# Fitting a helical minibinder to a tail terminator

The site on the tail terminator of Corynebacterium lizhenjunii poses a mixed chemical problem. Aromatic and aliphatic side chains lie beside acidic groups and stretches of exposed backbone. Covering nonpolar surface is generally favorable, but any polar group stripped of water in the process needs a new partner.

Target sequence: MITAIEIVQAGLDGLVHVPVTHHVPRVRPERFVRVDQGPPREITPVADQALVIIQVYAPDDAAGEEWAIETSGLIHGALAHRWFEMGERVFGWEVSQGPHPFPDPDVPDCVRWQLSGTLLFSPTSAG

Starting minibinder, 75 residues: SRLERAFFKALAEIRREAAEAGLPPPDEAGRAYVAGLEAAEEDEDDDEEEAEIRRMLIRMFRVILEFQERQRRRQ

Here is the predicted structure of the unmutated complex.
């Protein structure tokens, strides 16, 4: 079975040039992208949908915030307009919330920008 | 499973046809594919297993197309 997180991580690896993780790393890079998901719902025998939350972390300074805004916008545009380039198992993306600032109280030295949407995808490993 | 293979085979064909037409998948090619399946459903000559697969494919592609159309309207 393939998760929405794994699909989005794979799709973002070719788009952004920073680590894309599921959790905040213990040894934190200065800049990274976090991908999280809500519970999937089976819609058909081959397709699930799941909420996906994407968070962009950067240093809490002007350059970091500018980068976080730009990077979250890049990811948003890719998902909103080019989701079909993210792999054969991706069938669509519906924007929930566009990029917005969303501070992480556990990481006070960073800015965090968040976006979210529903991914329609196939979790099956068989073609 | 036979259904999964049929689905991904159909999806690959839809994507190939859209690319050849210079269209973003899965637009007109997907709708044409579903219309073709619906026309074949009216032909009662298929055996029951093939008819079940066709019905499932129609339902699966309709879900996908509706999802994509909803996204397009929200943009």
């Amino acid at each position: 079975m393939i998760t929405a997180i794994e699909i989005v991580q794979a799709g973002l690896d070719g788009l952004v040039h920073v680590p894309v993780t599921h959790h905040v790393p213990r040894v934190r890079p200065e800049r990274f992208v976090r991908v999280d998901q809500g519970p999937p719902r089976e819609i058909t025998p081959v397709a699930d949908q799941a909420l996906v939350i994407i968070q962009v972390y950067a240093p809490d300074d002007a350059a970091g915030e500018e980068w976080a805004i730009e990077t979250s916008g890049l990811i948003h545009g890719a998902l909103a307009h080019r989701w079909f380039e993210m792999g054969e198992r991706v069938f669509g993306w519906e924007v929930s919330q566009g990029p917005h600032p969303f501070p992480d109280p556990d990481v006070p030295d960073c800015v965090r920008w968040q976006l979210s949407g529903t991914l329609l995808f196939s979790p099956t490993s068989a073609g | 499973s036979r259904l999964e293979r049929a689905f991904f085979k159909a999806l690959a064909e839809i994507r190939r046809e859209a690319a050849e037409a210079g269209l973003p998948p899965p637009d007109e090619a997907g709708r044409a594919y579903v219309a073709g399946l619906e026309a074949a459903e009216e032909d009662e000559d298929d055996d029951e297993e093939e008819a079940e697969i066709r019905r499932m494919l129609i339902r699966m592609f309709r879900v996908i197309l509706e999802f994509q159309e909803r996204q397009r309207r929200r943009q």

All structures and effects here are computed, with each effect obtained by comparing the scores of predicted interfaces.

At the start, the binder's first helix lies against target P45, V46 and F91, while the following loop and the beginning of its second helix meet target F84 and W83. Its third helix runs from target P45 across the strand that includes target F91 to E94. Each round changes the parent sequence, meaning the best design so far, and changed positions always belong to the binder.

## Round 1: position 24

Changing P to E at position 24 leaves predicted binding essentially unchanged. In this loop, both proline and glutamate rest against target F84. The new carboxylate sits near the like charge of target E85, while binder R15 gains a hydrogen bond to the target G87 backbone and binder P26 reaches target F84. These effects may cancel, and the proline stays.

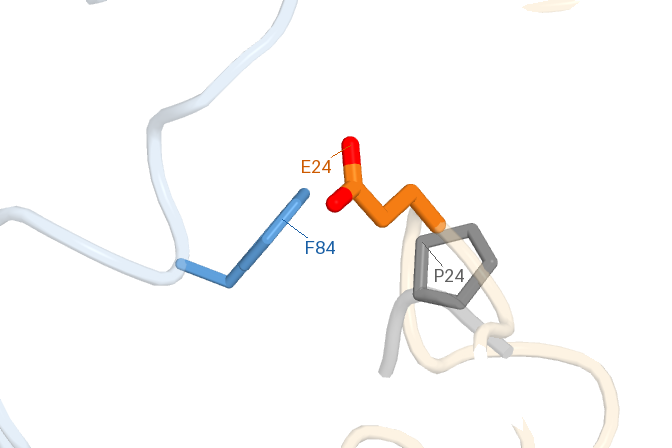
P to E at position 24 beside target F84, with the old side chain in gray, the new one in orange and the target in blue. These views use one predicted model apiece and draw its polar contacts as dashes; a bond that most other predictions lack is treated as absent in the text.

## Round 2: position 8

F to E at position 8 is predicted to be strongly deleterious and is discarded. The phenylalanine, on the first helix, lies against target F91 and S122, whereas the variant cannot be placed on the target with confidence. A charged group is probably a poor substitute for a ring covering another ring.

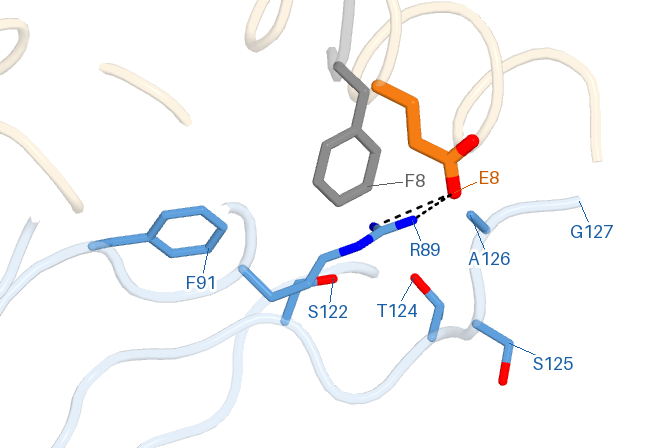
F to E at position 8, with target residues including F91, S122 and T124.

## Round 3: position 59

R to Y at position 59 gives a better predicted binder. The arginine, on the third helix, only grazes target P45. Tyrosine settles against target T44 and hydrogen bonds to the backbone of target I43, which plausibly outweighs the loss of packing between binder E4 and target T124. Y59 enters the parent sequence.

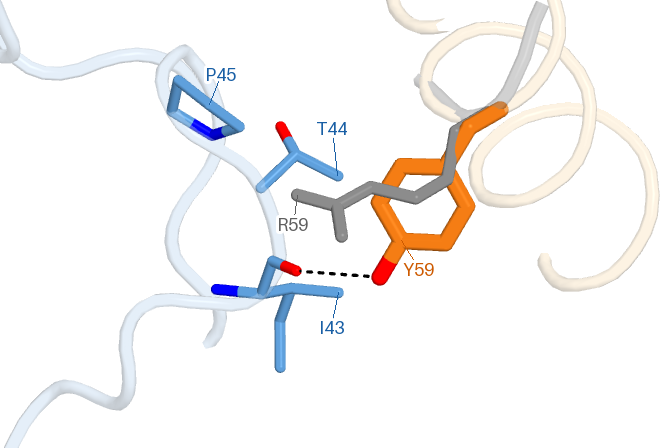
R to Y at position 59, with target I43, T44 and P45.

## Round 4: positions 25, 61 and 64

With P to N at position 25, F to L at position 61 and I to P at position 64, predicted binding is improved. Loop residue 25 still touches target F84. On the third helix, residue 64 still meets target F91 and L120, and residue 61 has no consistent target partner in either form.

Elsewhere, binder R15 shifts its packing and a backbone hydrogen bond from target E88 to F84, binder P24 slips away from target F84, and binder E4 regains target T124. Proline usually strains a helix, so the gain is surprising, and no single change can be credited. All three are carried forward.

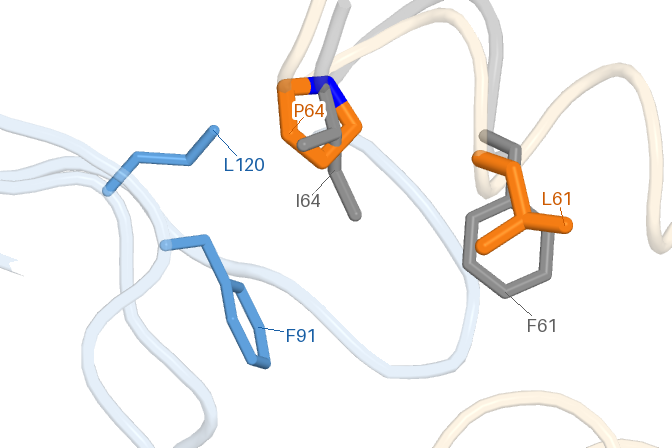
I to P at position 64 and F to L at position 61, with target F91 and L120.

## Round 5: position 24

P to E at position 24, now made in the updated parent sequence, reduces predicted binding and is dropped. Either residue merely brushes target F84, so the contacts do not explain the loss. The same change is neutral in round 1, a reminder that an effect can depend on the surrounding sequence.

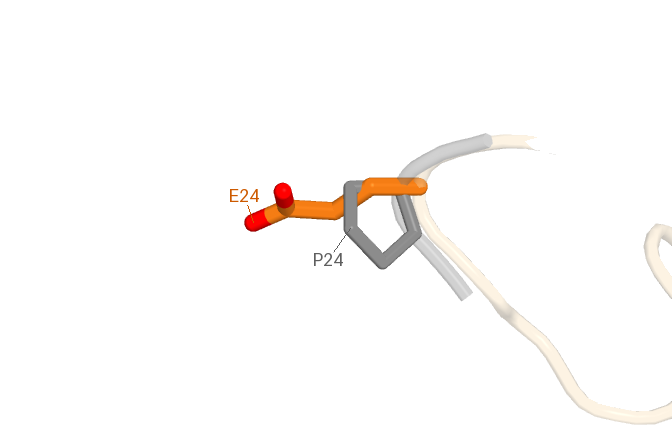
P to E at position 24, with no target residue near enough to be drawn.

## Round 6: position 25

N to D at position 25 is predicted to be neutral. The two side chains are almost the same shape and both lean on target F84, suggesting that this loop contact tolerates a negative charge. The parent sequence keeps N25.

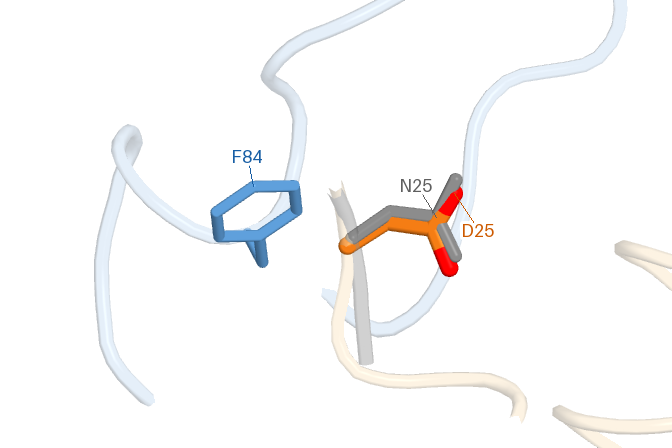
N to D at position 25, next to target F84.

## Round 7: position 67

F to N at position 67 makes a far poorer predicted binder, with no reliable binding arrangement. From the third helix, the phenylalanine spans target G92, W93, E94, T118 and L120. Glycine has no side chain, so target G92 probably leaves room for a flat ring that a small polar amide cannot fill. Binder F67 is retained.

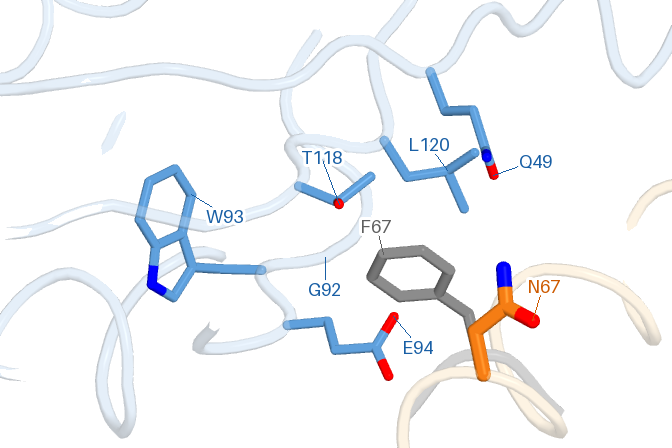
F to N at position 67, overlaid on the parent sequence's pose, with target G92, W93, E94, T118 and L120.

## Round 8: positions 15, 68 and 71

Combining R to A at position 15, Q to N at position 68 and Q to L at position 71 greatly reduces predicted binding. Binder R15, on the first helix, lies against target F84 and hydrogen bonds to the backbone of target F84, G87 and V90; alanine does none of this. On the third helix, N68 preserves the contact with target W83 and the bond to the target F91 backbone, while L71 still touches target E94 but cannot bond to the target V95 backbone.

Binder P64 also loses target L120, and binder F67 loses target T118. The missing hydrogen bonds are a likely cause, though the changes cannot be separated here. None is kept.

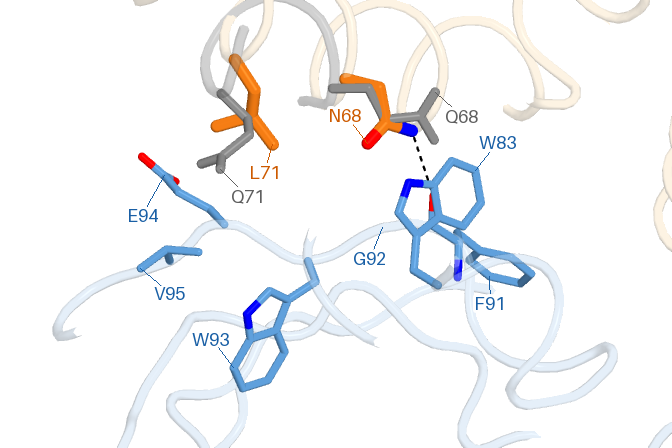
Q to N at position 68 and Q to L at position 71, with target W83 and F91 through V95.

## Round 9: positions 8, 15 and 64

A variant with F to G at position 8, R to N at position 15 and P to D at position 64 is far inferior by the score and is set aside. Its placement is uncertain, so only the old contacts offer guidance. Glycine removes the ring beside target F91 and S122, asparagine has less reach toward the target backbone around G87, and aspartate brings charge to the spot facing target F91 and L120. Any of these could contribute.

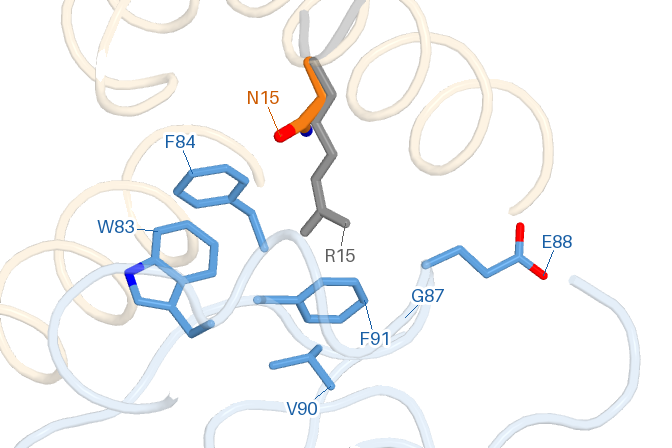
R to N at position 15, overlaid on the parent sequence's pose, with target residues including F84, G87 and V90.

## Round 10: position 7

F to Y at position 7 sharply reduces predicted binding. Both rings reach from the first helix to target V46 and F91, so the contacts offer no explanation. One possibility is that the added hydroxyl is costly to accommodate in these nonpolar surroundings. The phenylalanine stays.

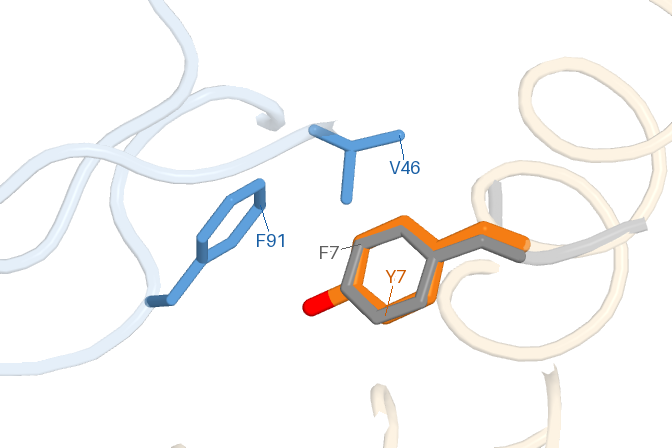
F to Y at position 7, with target V46 and F91.

## Round 11: position 67

F to W at position 67 yields a poorer predicted binder and is not adopted. Tryptophan covers the same target residues, G92, W93, E94, T118 and L120. The loss is milder than with asparagine, which suggests that an aromatic ring suits this patch but that the bulkier indole fits less well.

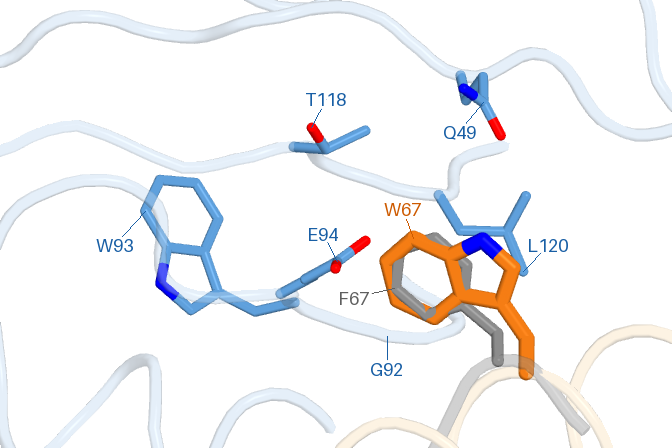
F to W at position 67, with target Q49, G92, W93, E94, T118 and L120.

## Round 12: position 66

After a change of E to Q at position 66, predicted binding is about the same. Although it adjoins binder F67 on the third helix, neither side chain makes lasting contact with the target, which probably explains why the charge matters little. The parent sequence stands.

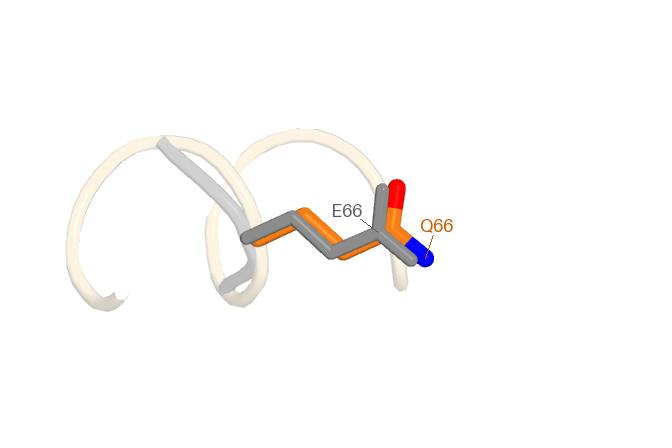
E to Q at position 66, with no target residue within drawing range.

## Round 13: position 67

F to D at position 67 is predicted to be severely deleterious and is rejected. The ring's broad contact around target G92 and L120 gives way to a complex that cannot be modelled confidently. Aspartate is small, like asparagine, and its charge might also be repelled by target E94.

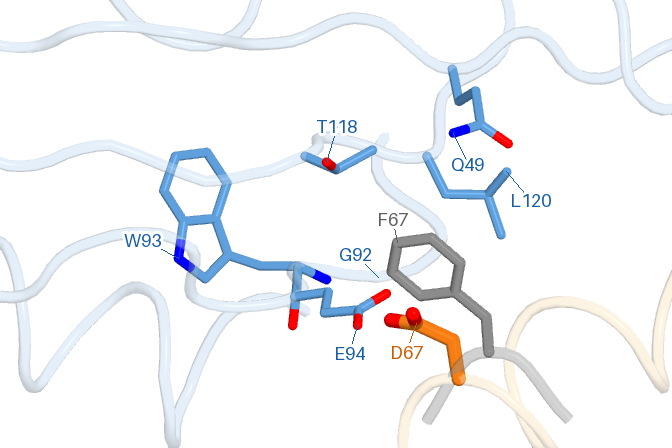
F to D at position 67, with target residues including G92, E94 and L120.

## Round 14: positions 15, 24 and 60

Together, R to Q at position 15, P to E at position 24 and M to K at position 60 produce a much poorer predicted binder. No dependable pose emerges, and nothing is carried forward. Glutamine may fall short of the target backbone that arginine reaches, and lysine introduces charge where methionine, on the third helix, covers target T44, P45 and V46. The position 24 change is already unfavorable alone in round 5, so the cost may be shared.

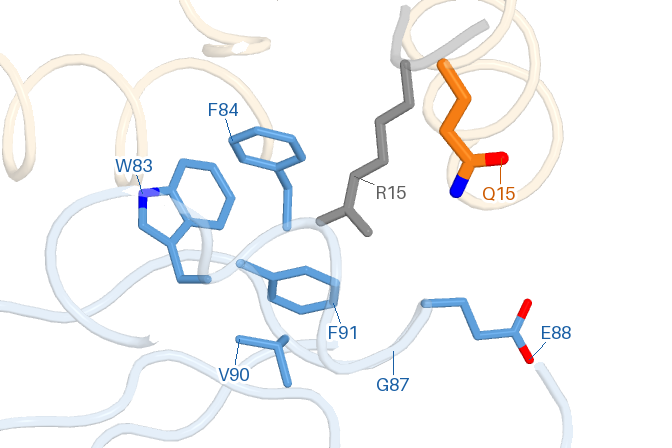
R to Q at position 15, overlaid on the parent sequence's pose, with target residues including F84, G87 and V90.

## Round 15: position 60

M to I at position 60 is far inferior by the score. Methionine lies across target T44, P45 and V46, but with isoleucine the binder finds no convincing position. Both are hydrophobic, so shape is the likely issue: isoleucine branches close to the backbone and lacks methionine's flexible reach. Binder M60 remains.

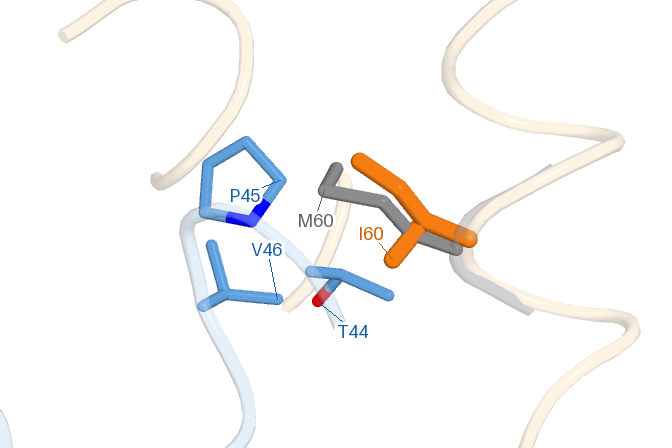
M to I at position 60, with target T44, P45 and V46.

## Round 16: position 11

With L to A at position 11, predicted binding is reduced. Leucine on the first helix presses against target F91, which alanine scarcely reaches. A new contact between binder L3 and target P45 apparently does not make up for the lost cover, and the leucine is kept.

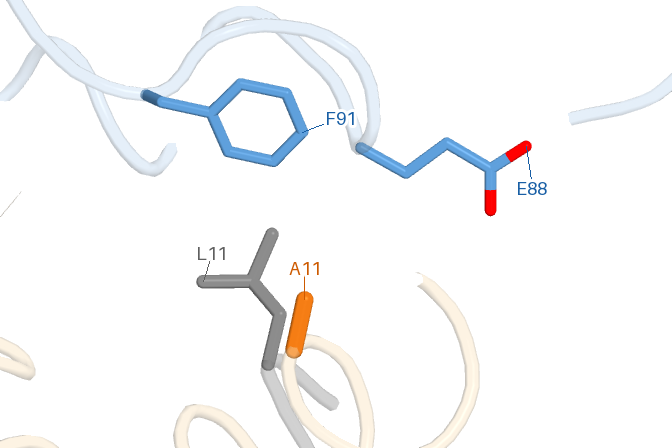
L to A at position 11, with target E88 and F91.

## Round 17: positions 4, 25 and 67

The set of E to L at position 4, N to I at position 25 and F to W at position 67 is predicted to be highly deleterious. The variant has no trustworthy placement and is discarded. Binder E4, on the first helix, touches target V46, T124 and A126 and forms a hydrogen bond to T124 that a leucine side chain cannot make. Isoleucine alters the loop beside target F84. Tryptophan alone costs less in round 11, so the other changes probably add to the damage.

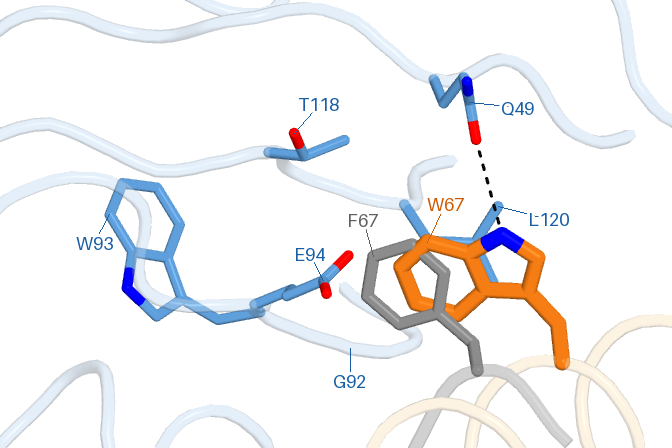
F to W at position 67, with target residues including G92, W93, E94 and L120.

## Round 18: position 71

Q to M at position 71 is inferior by the score. Near the end of the third helix, methionine maintains the contact with target E94 but gives up glutamine's hydrogen bond to the target V95 backbone. Since the side chains are similar in size, that bond probably accounts for the difference. The glutamine stays.

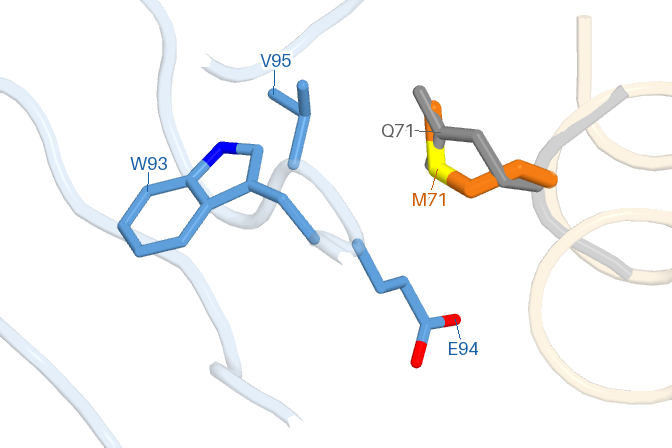
Q to M at position 71, with target W93, E94 and V95.

## Round 19: position 68

Q to R at position 68 is predicted to be beneficial. Arginine keeps both the contact with target W83 and the hydrogen bond to the target F91 backbone, and it also extends to target G92. Its longer reach may outweigh the contacts lost along the third helix, where binder M60 leaves target T44 and binder V63 leaves target I43. R68 joins the parent sequence.

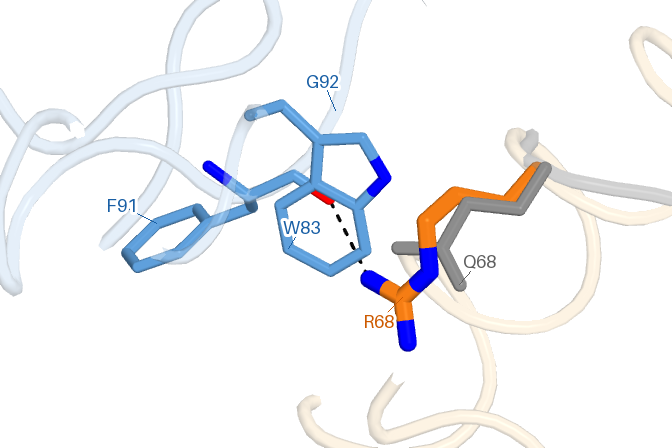
Q to R at position 68, with target W83, F91 and G92.

## The resulting design

The best design combines N25, Y59, L61, P64 and R68, from rounds 3, 4 and 19. It is a far better predicted binder than the starting design, and its interface is modelled with confidence.

Final sequence: SRLERAFFKALAEIRREAAEAGLPNPDEAGRAYVAGLEAAEEDEDDDEEEAEIRRMLIYMLRVPLEFRERQRRRQ

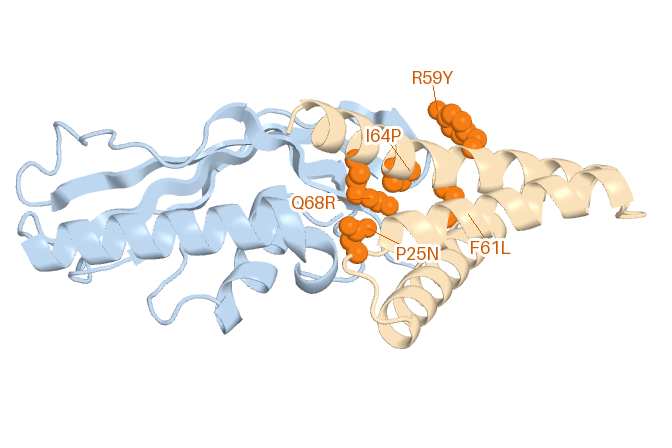
The whole final complex, with the target in pale blue, the binder in pale orange and side chains that differ from the start as orange spheres.

## What this target wants from a binder

The predictions favor a closely fitted nonpolar core. Binder F7, F8 and L11 gather around target F91, binder M60 covers target P45 and V46, and binder F67 lies over the strands around target G92 and L120. Shape appears to matter as well as hydrophobicity, since even tyrosine at position 7, isoleucine at 60 and tryptophan at 67 reduce predicted binding.

Around that core, the predictions favor long polar side chains that hydrogen bond to the target's backbone: arginine at binder positions 15 and 68, tyrosine at 59 and glutamine at 71. The case for R15 is less direct because it is only changed alongside other residues. Binder E4 bonds to target T124 and binder R74 forms a salt bridge with target E94, though neither is tested alone, and neither is binder P64 in the core.

Binder positions 25 and 66 accept an exchange between amide and acid, while glutamate at 24 is neutral at best. The changes to avoid, by these predictions, are those that put charged or small residues into the core or remove a hydrogen bond partner from the target's exposed backbone.